# A nanobody against a LysR-type helix-turn-helix protein

The starting design was a nanobody modelled against a largely helical surface of an HTH lysR-type domain-containing protein from Eubacteriales.

Target sequence: MTIQQIQYFLMAAEKMSFTETAKVMYVSQPAVSRQISLLEEEIGLELFRRNKSTLQLTGAGERLVAFFSKTFQEYREIRNELKTDAHKLSGVVTLGSTAVG

Starting nanobody: QVQLQESGGGLVQAGGSLRLSCAASGSVDVFLRMDWDRQAPGKQRELVATIRPFEDPDYADSVKGRFTISRDNAKNTVYLQMNSLKPEDTAVYYCNARIVTKAMRLGDYWGQGTQVTVSS

Predicted starting complex, target first:
């Protein structure tokens, strides 16, 4: 399972259209469809129900939209904290050398 | 039920700043997407900024570098910081969102809008 597959999945859940997802992500519709199918194969569950004229989320799809959205939010928060901590560690050494007295 | 409420609009001089807030109340679990749109008198509604959990924010060309969208997940609130305001920014600003509720259902929700007026 890849980050790109999850991003395509979340965008498709937003757009409810593989064609519109492909436009926003600057790729072909078959590429979006293939990557989402690979994600579904790895999970072992269908996330979308593909009717002739409509796209719908399954119950598993709805639950995974919530899970992946929260996971990405937490990941980005942690990544930002780690970047800030790396900067602070660099700054702490310098600060001690410039103190008066 | 989920409700969105905008605040922070008002009258400001050109070159000034405003900060809009969009607070979601009710059974909110997570935002899948939050947008700020605007509509000036006699013009079509236009997308201003979008925030999603899985990518960096996106902005309309007309506001890039001046507007910043941000999110406070603990408060279920999204902000639009508007700097270097121009008379052309005068519009009703709307927030809208695609939200997963605590019952694990996706829905689309809209606020009522807040007026921003930028005078010369």
């Amino acid at each position: 399972m890849t980050i790109q597959q999850i991003q395509y999945f979340l965008m498709a859940a937003e757009k409810m259209s593989f064609t519109e997802t492909a436009k926003v992500m600057y790729v072909s519709q078959p590429a979006v469809s293939r990557q989402i199918s690979l994600l579904e194969e790895e999970i072992g569950l269908e996330l979308f129900r593909r009717n002739k004229s409509t796209l719908q989320l399954t119950g598993a799809g709805e639950r995974l939209v919530a899970f992946f959205s929260k996971t990405f939010q937490e990941y980005r928060e942690i990544r930002n904290e780690l970047k800030t901590d790396a900067h602070k560690l660099s700054g702490v050494v310098t600060l001690g050398s410039t103190a008066v007295g | 039920q989920v409700q969105l409420q905008e605040s922070g609009g008002g009258l400001v001089q050109a070159g000034g700043s405003l900060r809009l807030s969009c607070a979601a109340s009710g059974s909110v679990d997570v935002f899948l997407r939050m947008d700020w749109d605007r509509q000036a008198p006699g013009k079509q509604r236009e997308l201003v900024a979008t925030i999603r959990p899985f990518e960096d924010p996106d902005y309309a060309d007309s506001v890039k570098g001046r507007f910043t969208i941000s999110r406070d997940n603990a408060k279920n609130t999204v902000y639009l910081q508007m700097n270097s305001l121009k008379p052309e920014d005068t519009a009703v600003y709307y927030c809208n969102a695609r939200i997963v509720t605590k019952a694990m259902r996706l829905g689309d929700y809209w606020g009522q809008g807040t007026q921003v007026t930028v005078s010369s």

All structures and changes in binding described here were predicted by computation, and none was measured in the laboratory. Residues are numbered sequentially along each chain, without an antibody numbering scheme.

All three binding loops met the target. In CDR1, V30 lay against target A66, S69 and K70, and L32 against target L10, A13, E14 and V65. CDR2 placed F54 among target Q7, L10, M11 and F72, while V100, M104 and L106 of CDR3 covered a patch around target L57, R63, V65 and A66. Salt bridges accompanied this packing: binder R33 and R52 both paired with target E14, and binder D29, D56 and R105 with target K70, R76 and E62, respectively. Each variant was made from, and compared with, the best design so far, called the working design.

## The loops around target M11, E14 and S69

The predicted effect of V30Q+E55Y was strongly unfavorable for binding. V30 had fitted against the target helix bearing A66, S69 and K70, whereas E55 in CDR2 had only grazed target M11 and R76. The variant could not be placed reliably on the target. A longer, polar glutamine may have suited the valine's site poorly, but its effect could not be separated from that of the tyrosine.

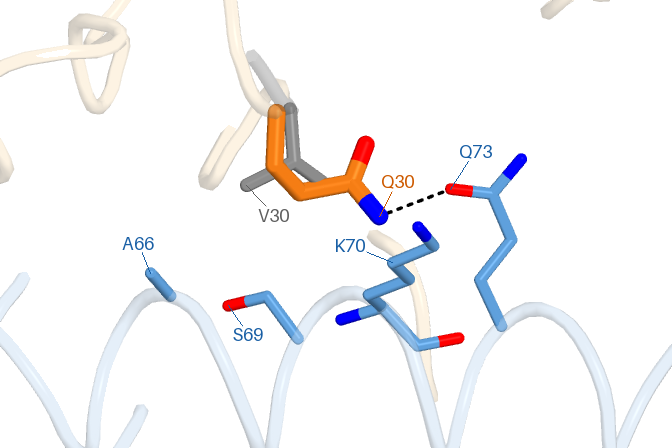
V30Q beside target A66, S69, K70 and Q73, with the old side chain gray, the new one orange and target residues blue. These views use one predicted model apiece and draw its polar contacts as dashes; the description keeps to bonds found in a majority of the models.

The R52T variant was predicted to bind far less avidly than the working design. The arginine had lain across target M11 and E14 and formed a salt bridge with the latter, despite the nearby positive charge of target K15. No dependable binding mode emerged with threonine, which is short and uncharged and presumably could replace neither the packing nor the ion pair.

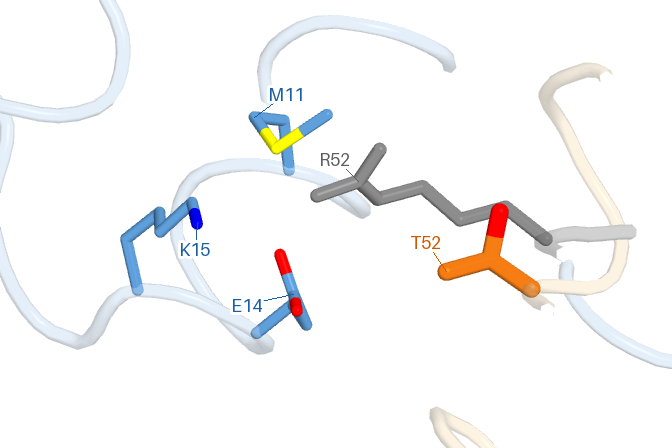
R52T with target M11, E14 and K15.

R52L+R105L sharply lowered the predicted affinity. The pair removed the charges that had met target E14 from CDR2 and target E62 from CDR3, and the arrangement of the complex became uncertain. Leucine can imitate the hydrocarbon stem of arginine but offers nothing to a carboxylate. This variant alone did not show which loss mattered more.

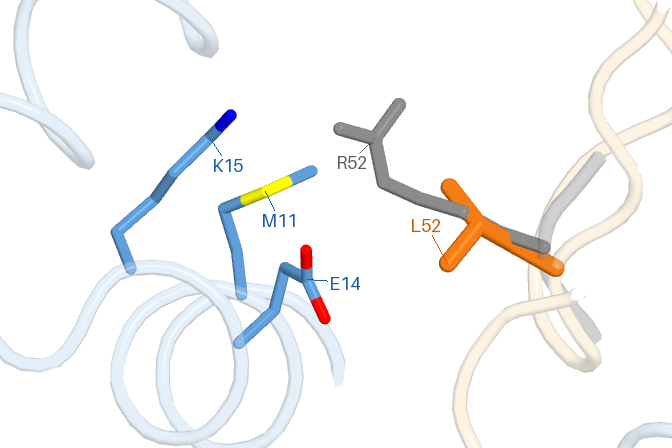
R52L with target M11, E14 and K15.

F54R+L106F came out a heavy loser in predicted binding. Binder F54 had been surrounded by target Q7, L10, M11 and F72, and binder L106 had touched target L57, E62 and V65. Placing a charge in the mostly nonpolar site of F54 was a plausible cost, although with two substitutions and no trustworthy model of the complex, the larger ring at 106 could also have contributed.

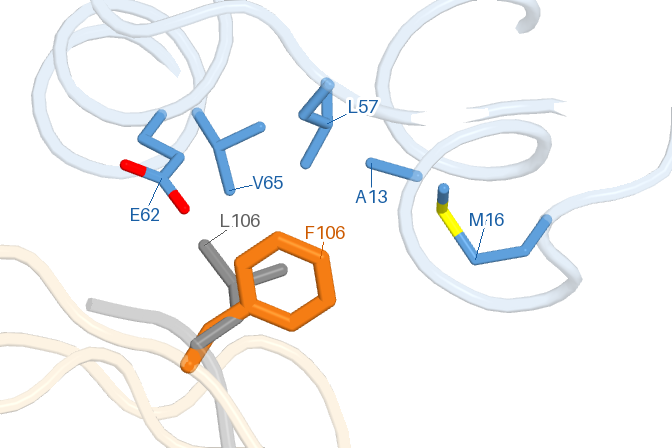
L106F, with the variant laid onto the earlier design's pose, near target A13, M16, L57, E62 and V65.

For R52K, the computed effect on binding was strongly unfavorable. Lysine preserved the positive charge facing target E14, yet the nanobody no longer settled into a well-defined position. Charge alone was therefore apparently insufficient. Arginine reaches farther and ends in a flat group able to donate several hydrogen bonds, which may have let it engage target E14 while resting on M11.

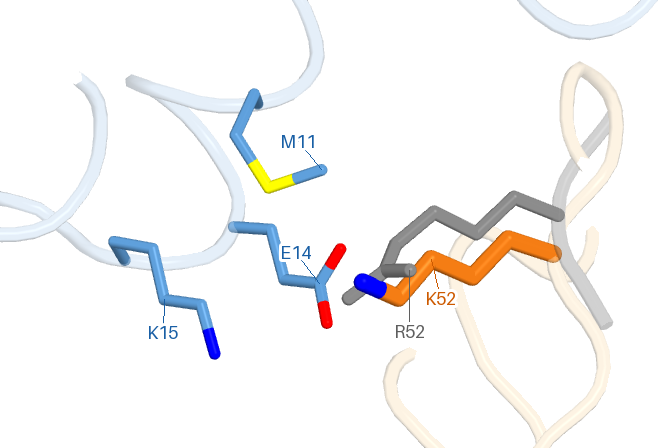
R52K with target M11, E14 and K15.

The V30I+F31H variant was expected to bind much more weakly than the working design. Isoleucine added a carbon where V30 had met target A66, S69 and K70, and histidine replaced a phenylalanine that had only brushed target S69 and Q73. The new contacts could not be established. Crowding at position 30 or a change in the shape of CDR1 were both possible explanations.

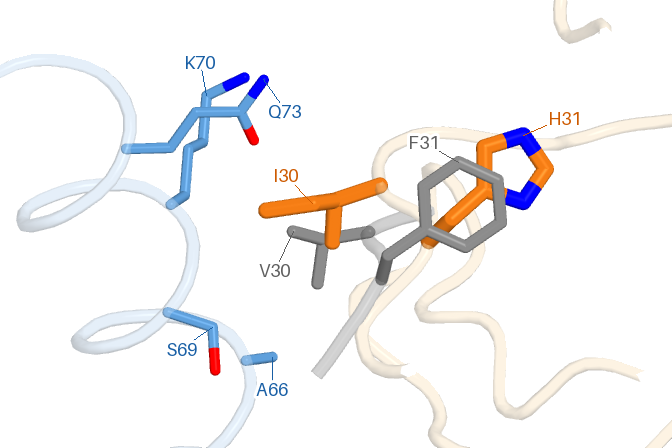
V30I+F31H with target A66, S69, K70 and Q73.

R33N+R52N brought a large fall in modelled affinity. Binder N33 still touched target E14 and hydrogen-bonded to it, while N52 reached only target M11, so both salt bridges to E14 were gone. The negative charge of binder D35 now lay close to that glutamate as well. Binder P53 moved from target S69 and Q73 to L10 and M11, and binder V30 lost target A66. A neutral hydrogen bond seemed a poor replacement for the paired arginines.

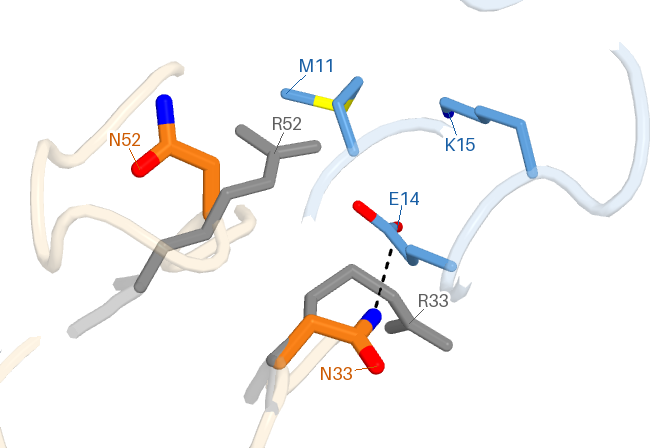
R33N+R52N with target M11, E14 and K15.

## The nonpolar patches and the CDR3 edge

V100I counted as a loser for predicted binding. The larger side chain kept valine's contact with target A66 and added target V65, but binder L106 lost its packing against target L57, E62 and V65. The two CDR3 residues may have competed for space, so that a local gain displaced a useful neighbor.

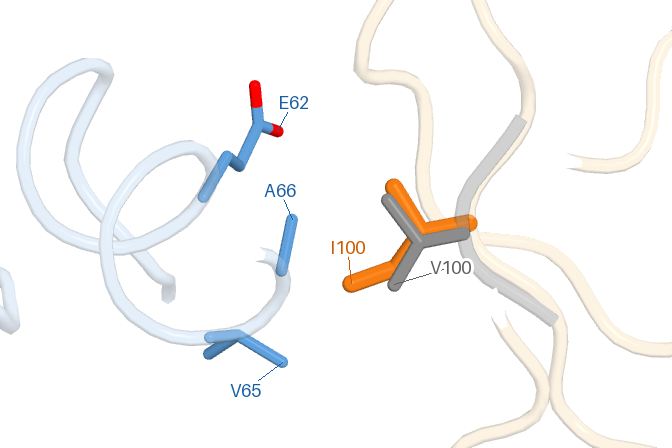
V100I with target E62, V65 and A66.

The effect of R33P+F54L was computed to be highly unfavorable for binding. Proline removed a salt bridge to target E14 and restricted the CDR1 backbone, while leucine offered less surface than the ring that had met target Q7, L10, M11 and F72. Either could have been damaging, and the modelled complex was too uncertain to distinguish them.

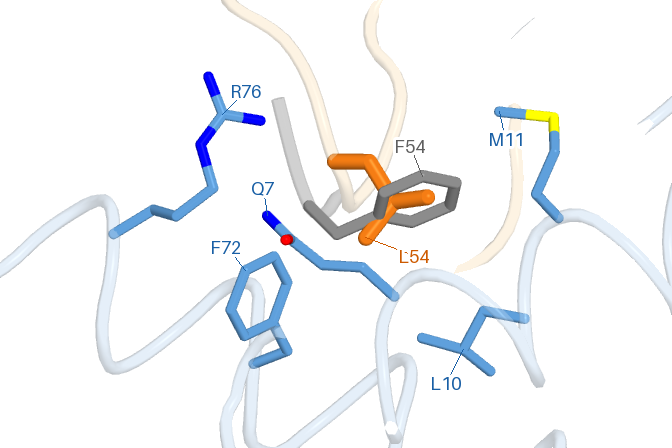
F54L with target Q7, L10, M11, F72 and R76.

The R105Q variant was expected to bind about as well as the working design. The salt bridge to target E62 disappeared, and glutamine made no lasting contact in its place. That ion pair apparently contributed little, as often happens when water can solvate both partners. The substitution was not kept, and the starting sequence remained the working design.

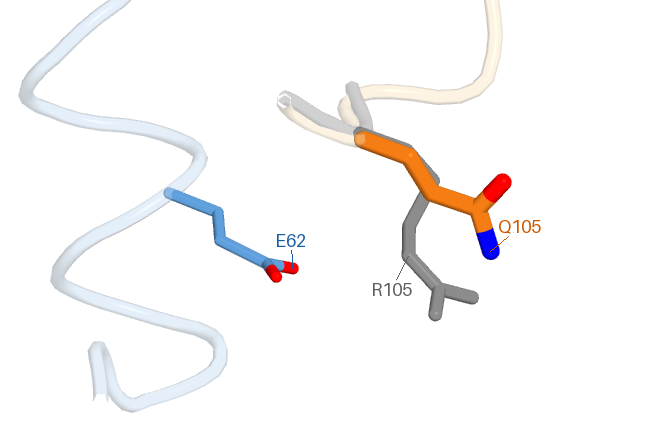
R105Q with target E62.

M104P raised the predicted affinity and was carried forward. Methionine had rested on target R63 and A66, whereas proline sat against E62 and R63. Contacts shifted throughout CDR3: V100 gained target V65, R98 added a hydrogen bond to the backbone of target E14, and L106 exchanged target E62 and V65 for A13. Binder R105 lost its salt bridge to target E62. Because proline limits backbone rotation, the benefit may have come from a better-fitting loop shape as much as from its own contacts.

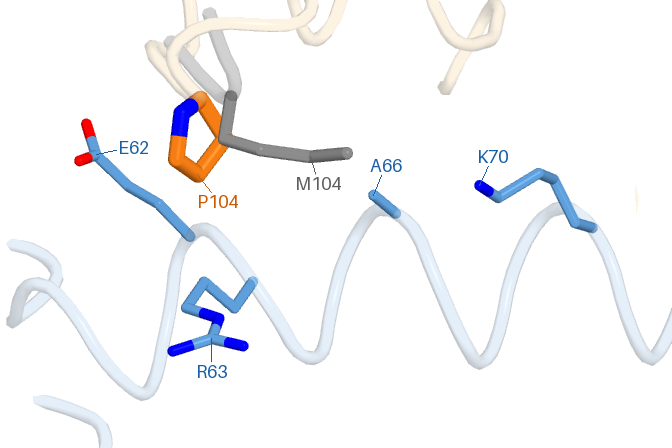
M104P with target E62, R63, A66 and K70.

## Target E14 and the CDR2 rim

R33F, made on the design carrying M104P, was a loser in the binding prediction. The ring still lay against target E14 but could not form the arginine's salt bridge. Binder L106 regained target E62, while binder F54, R71 and R98 lost packing against target Q7, Q73 and E14, respectively. Covering the glutamate without balancing its charge was probably a poor trade.

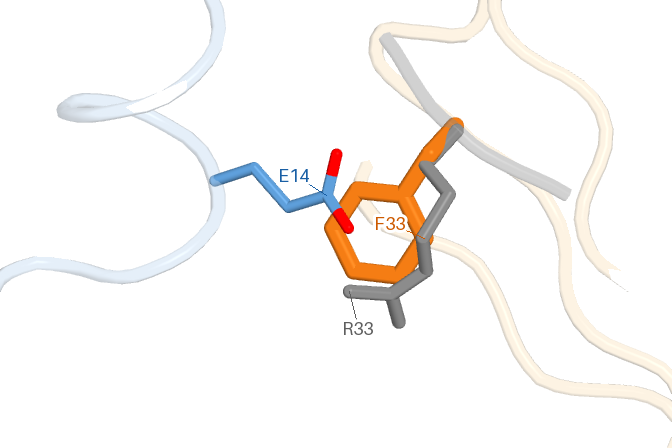
R33F with target E14.

For R33L, the predicted effect was strongly unfavorable. Leucine likewise touched target E14 without pairing with its charge, and the backbone hydrogen bond between binder F54 and target Q7 was lost. This supported the inference that position 33 needed more than packing. The contacts did not clearly explain why leucine fared worse than phenylalanine.

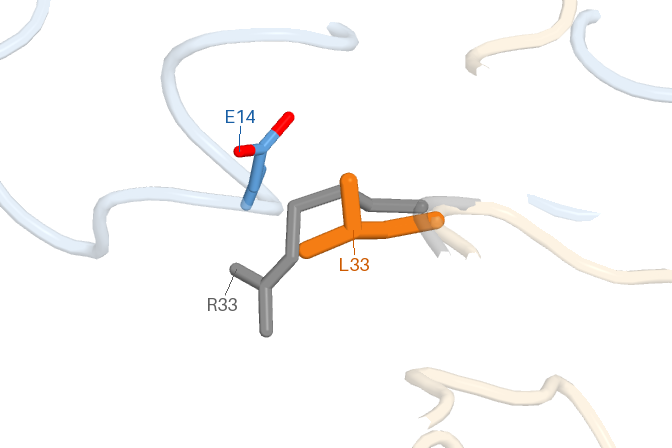
R33L with target E14.

The E55L+R98K variant was predicted to bind more avidly than the working design, and both substitutions were kept. Where glutamate had only skimmed target M11 and R76, L55 reached target M25 and made a backbone hydrogen bond to target R76, as did binder P53. K98 stayed against target E14 but lacked the arginine's hydrogen bonds to the backbone of A13 and E14. At target Q73, binder N73 traded a hydrogen bond for packing and binder R71 lost its packing. The nonpolar pairing of leucine with methionine was a plausible source of the gain, but neither substitution was tested alone.

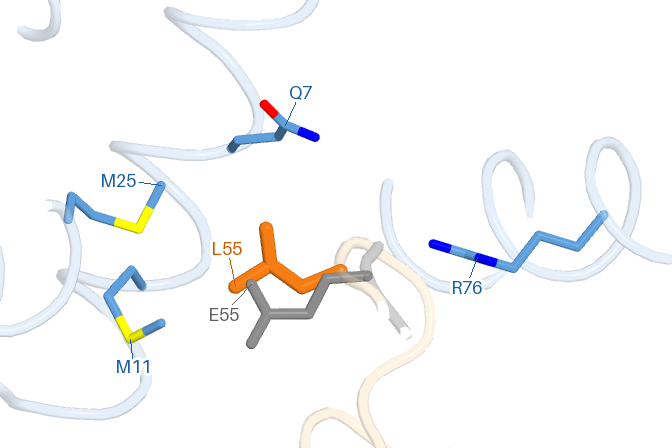
E55L with target Q7, M11, M25 and R76.

R52T+R105Y greatly reduced the expected affinity. T52 made no persistent contact where arginine had engaged target M11 and E14, and Y105, like the arginine before it, scarcely reached target E62. Along CDR2, P53 lost its hydrogen bond to target R76, F54 its packing with target Q7, and L55 its contact with target M25. Since R52T had already been costly alone, it was the likelier cause, and R52 may have helped to seat the whole loop.

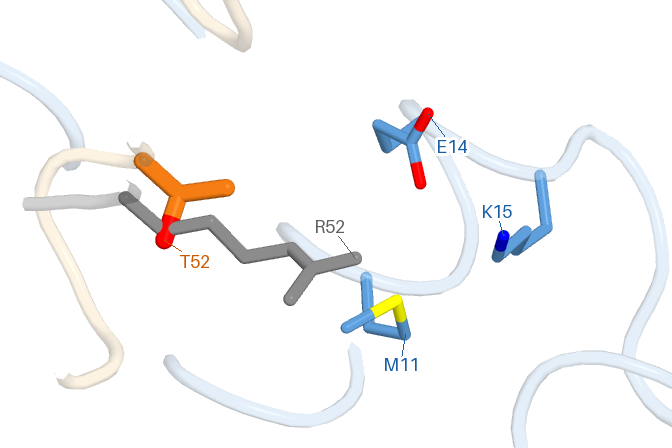
R52T in the later working design, with target M11, E14 and K15.

M34S+F54Y emerged as a winner for predicted binding and joined the working design. Tyrosine preserved the phenylalanine's packing with target Q7, L10, M11 and F72 and its backbone hydrogen bond to Q7. It also added hydrogen bonds to target E14 and the backbone of target M11. Binder K98 gained a hydrogen bond to the backbone of target E14, and L106 a backbone hydrogen bond to target E62, although binder R33 drew near the like charge of target K15. A hydroxyl with polar partners at the edge of a nonpolar site offered an attractive explanation. Binder residue 34 had no lasting target contact before or after, but an indirect contribution from serine could not be excluded.

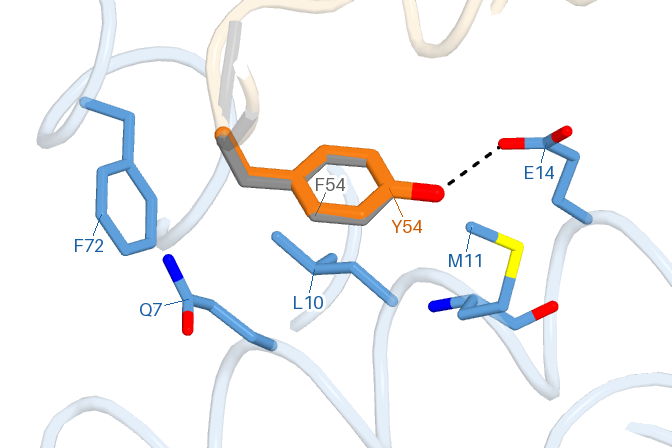
F54Y with target Q7, L10, M11, E14 and F72.

## The surface around target A13 and V65

The modelled effect of D56S+L106F was unfavorable for binding. S56 hardly touched target R76, with which aspartate had formed a salt bridge. F106 kept target A13 and L57 and added V65, but lost the backbone hydrogen bond to target E62, while binder P104 came away from target R63. The missing charge, a disturbance of CDR3 by the ring, or both may have outweighed the added packing.

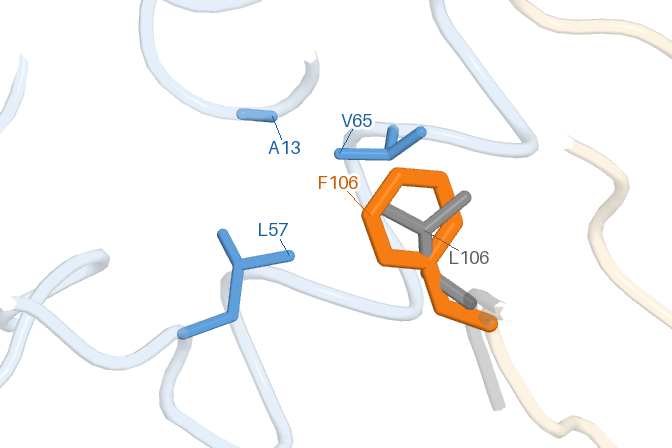
L106F with target A13, L57 and V65.

The L32Q variant was expected to bind less avidly than the working design. Leucine had spanned two target helices, touching L10, A13 and E14 on one and V65 on the other. Glutamine hydrogen-bonded to the backbone of target L10 but retained packing only with V65. The new bond probably did not repay the loss of nonpolar contact and the cost of removing an amide from water.

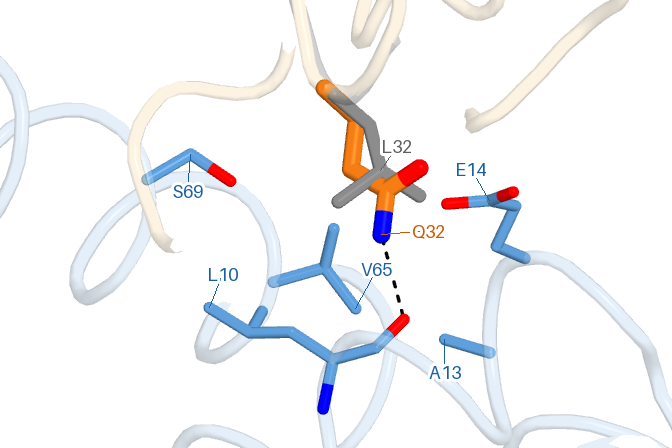
L32Q with target L10, A13, E14, V65 and S69.

## The interface as a whole

The best design carried M34S+F54Y+E55L+R98K+M104P. It was predicted to bind far better than the starting nanobody, and its interface was modelled with confidence.

Its sequence was: QVQLQESGGGLVQAGGSLRLSCAASGSVDVFLRSDWDRQAPGKQRELVATIRPYLDPDYADSVKGRFTISRDNAKNTVYLQMNSLKPEDTAVYYCNAKIVTKAPRLGDYWGQGTQVTVSS

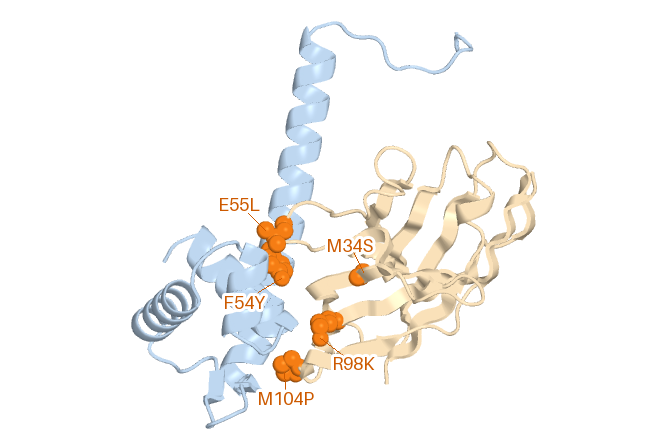
The whole final complex, with the target pale blue, the binder pale orange and the side chains that differ from the start as orange spheres.

The predictions favored a binder that met target E14 with arginines at both 33 and 52. Every variant replacing either fared worse, even with lysine at 52, whereas the salt bridge from binder R105 was dispensable. Beside this charged center, they favored leucine at 32 to span the target helices and an aromatic ring at 54 against target L10, M11 and F72, where tyrosine, introduced together with S34, also supplied hydrogen bonds.

Toward the edges, the predictions favored proline at binder position 104 and the combination of leucine at 55 with lysine at 98. Valine at 100 was preferred to isoleucine. Binder V30, D56 and L106 were also best left in place, though they were changed only in paired substitutions. The changes to avoid were neutral or shorter side chains at 33 and 52, a polar one at 32, and probably loss of the ring at 54 or added bulk at 30, 100 and 106.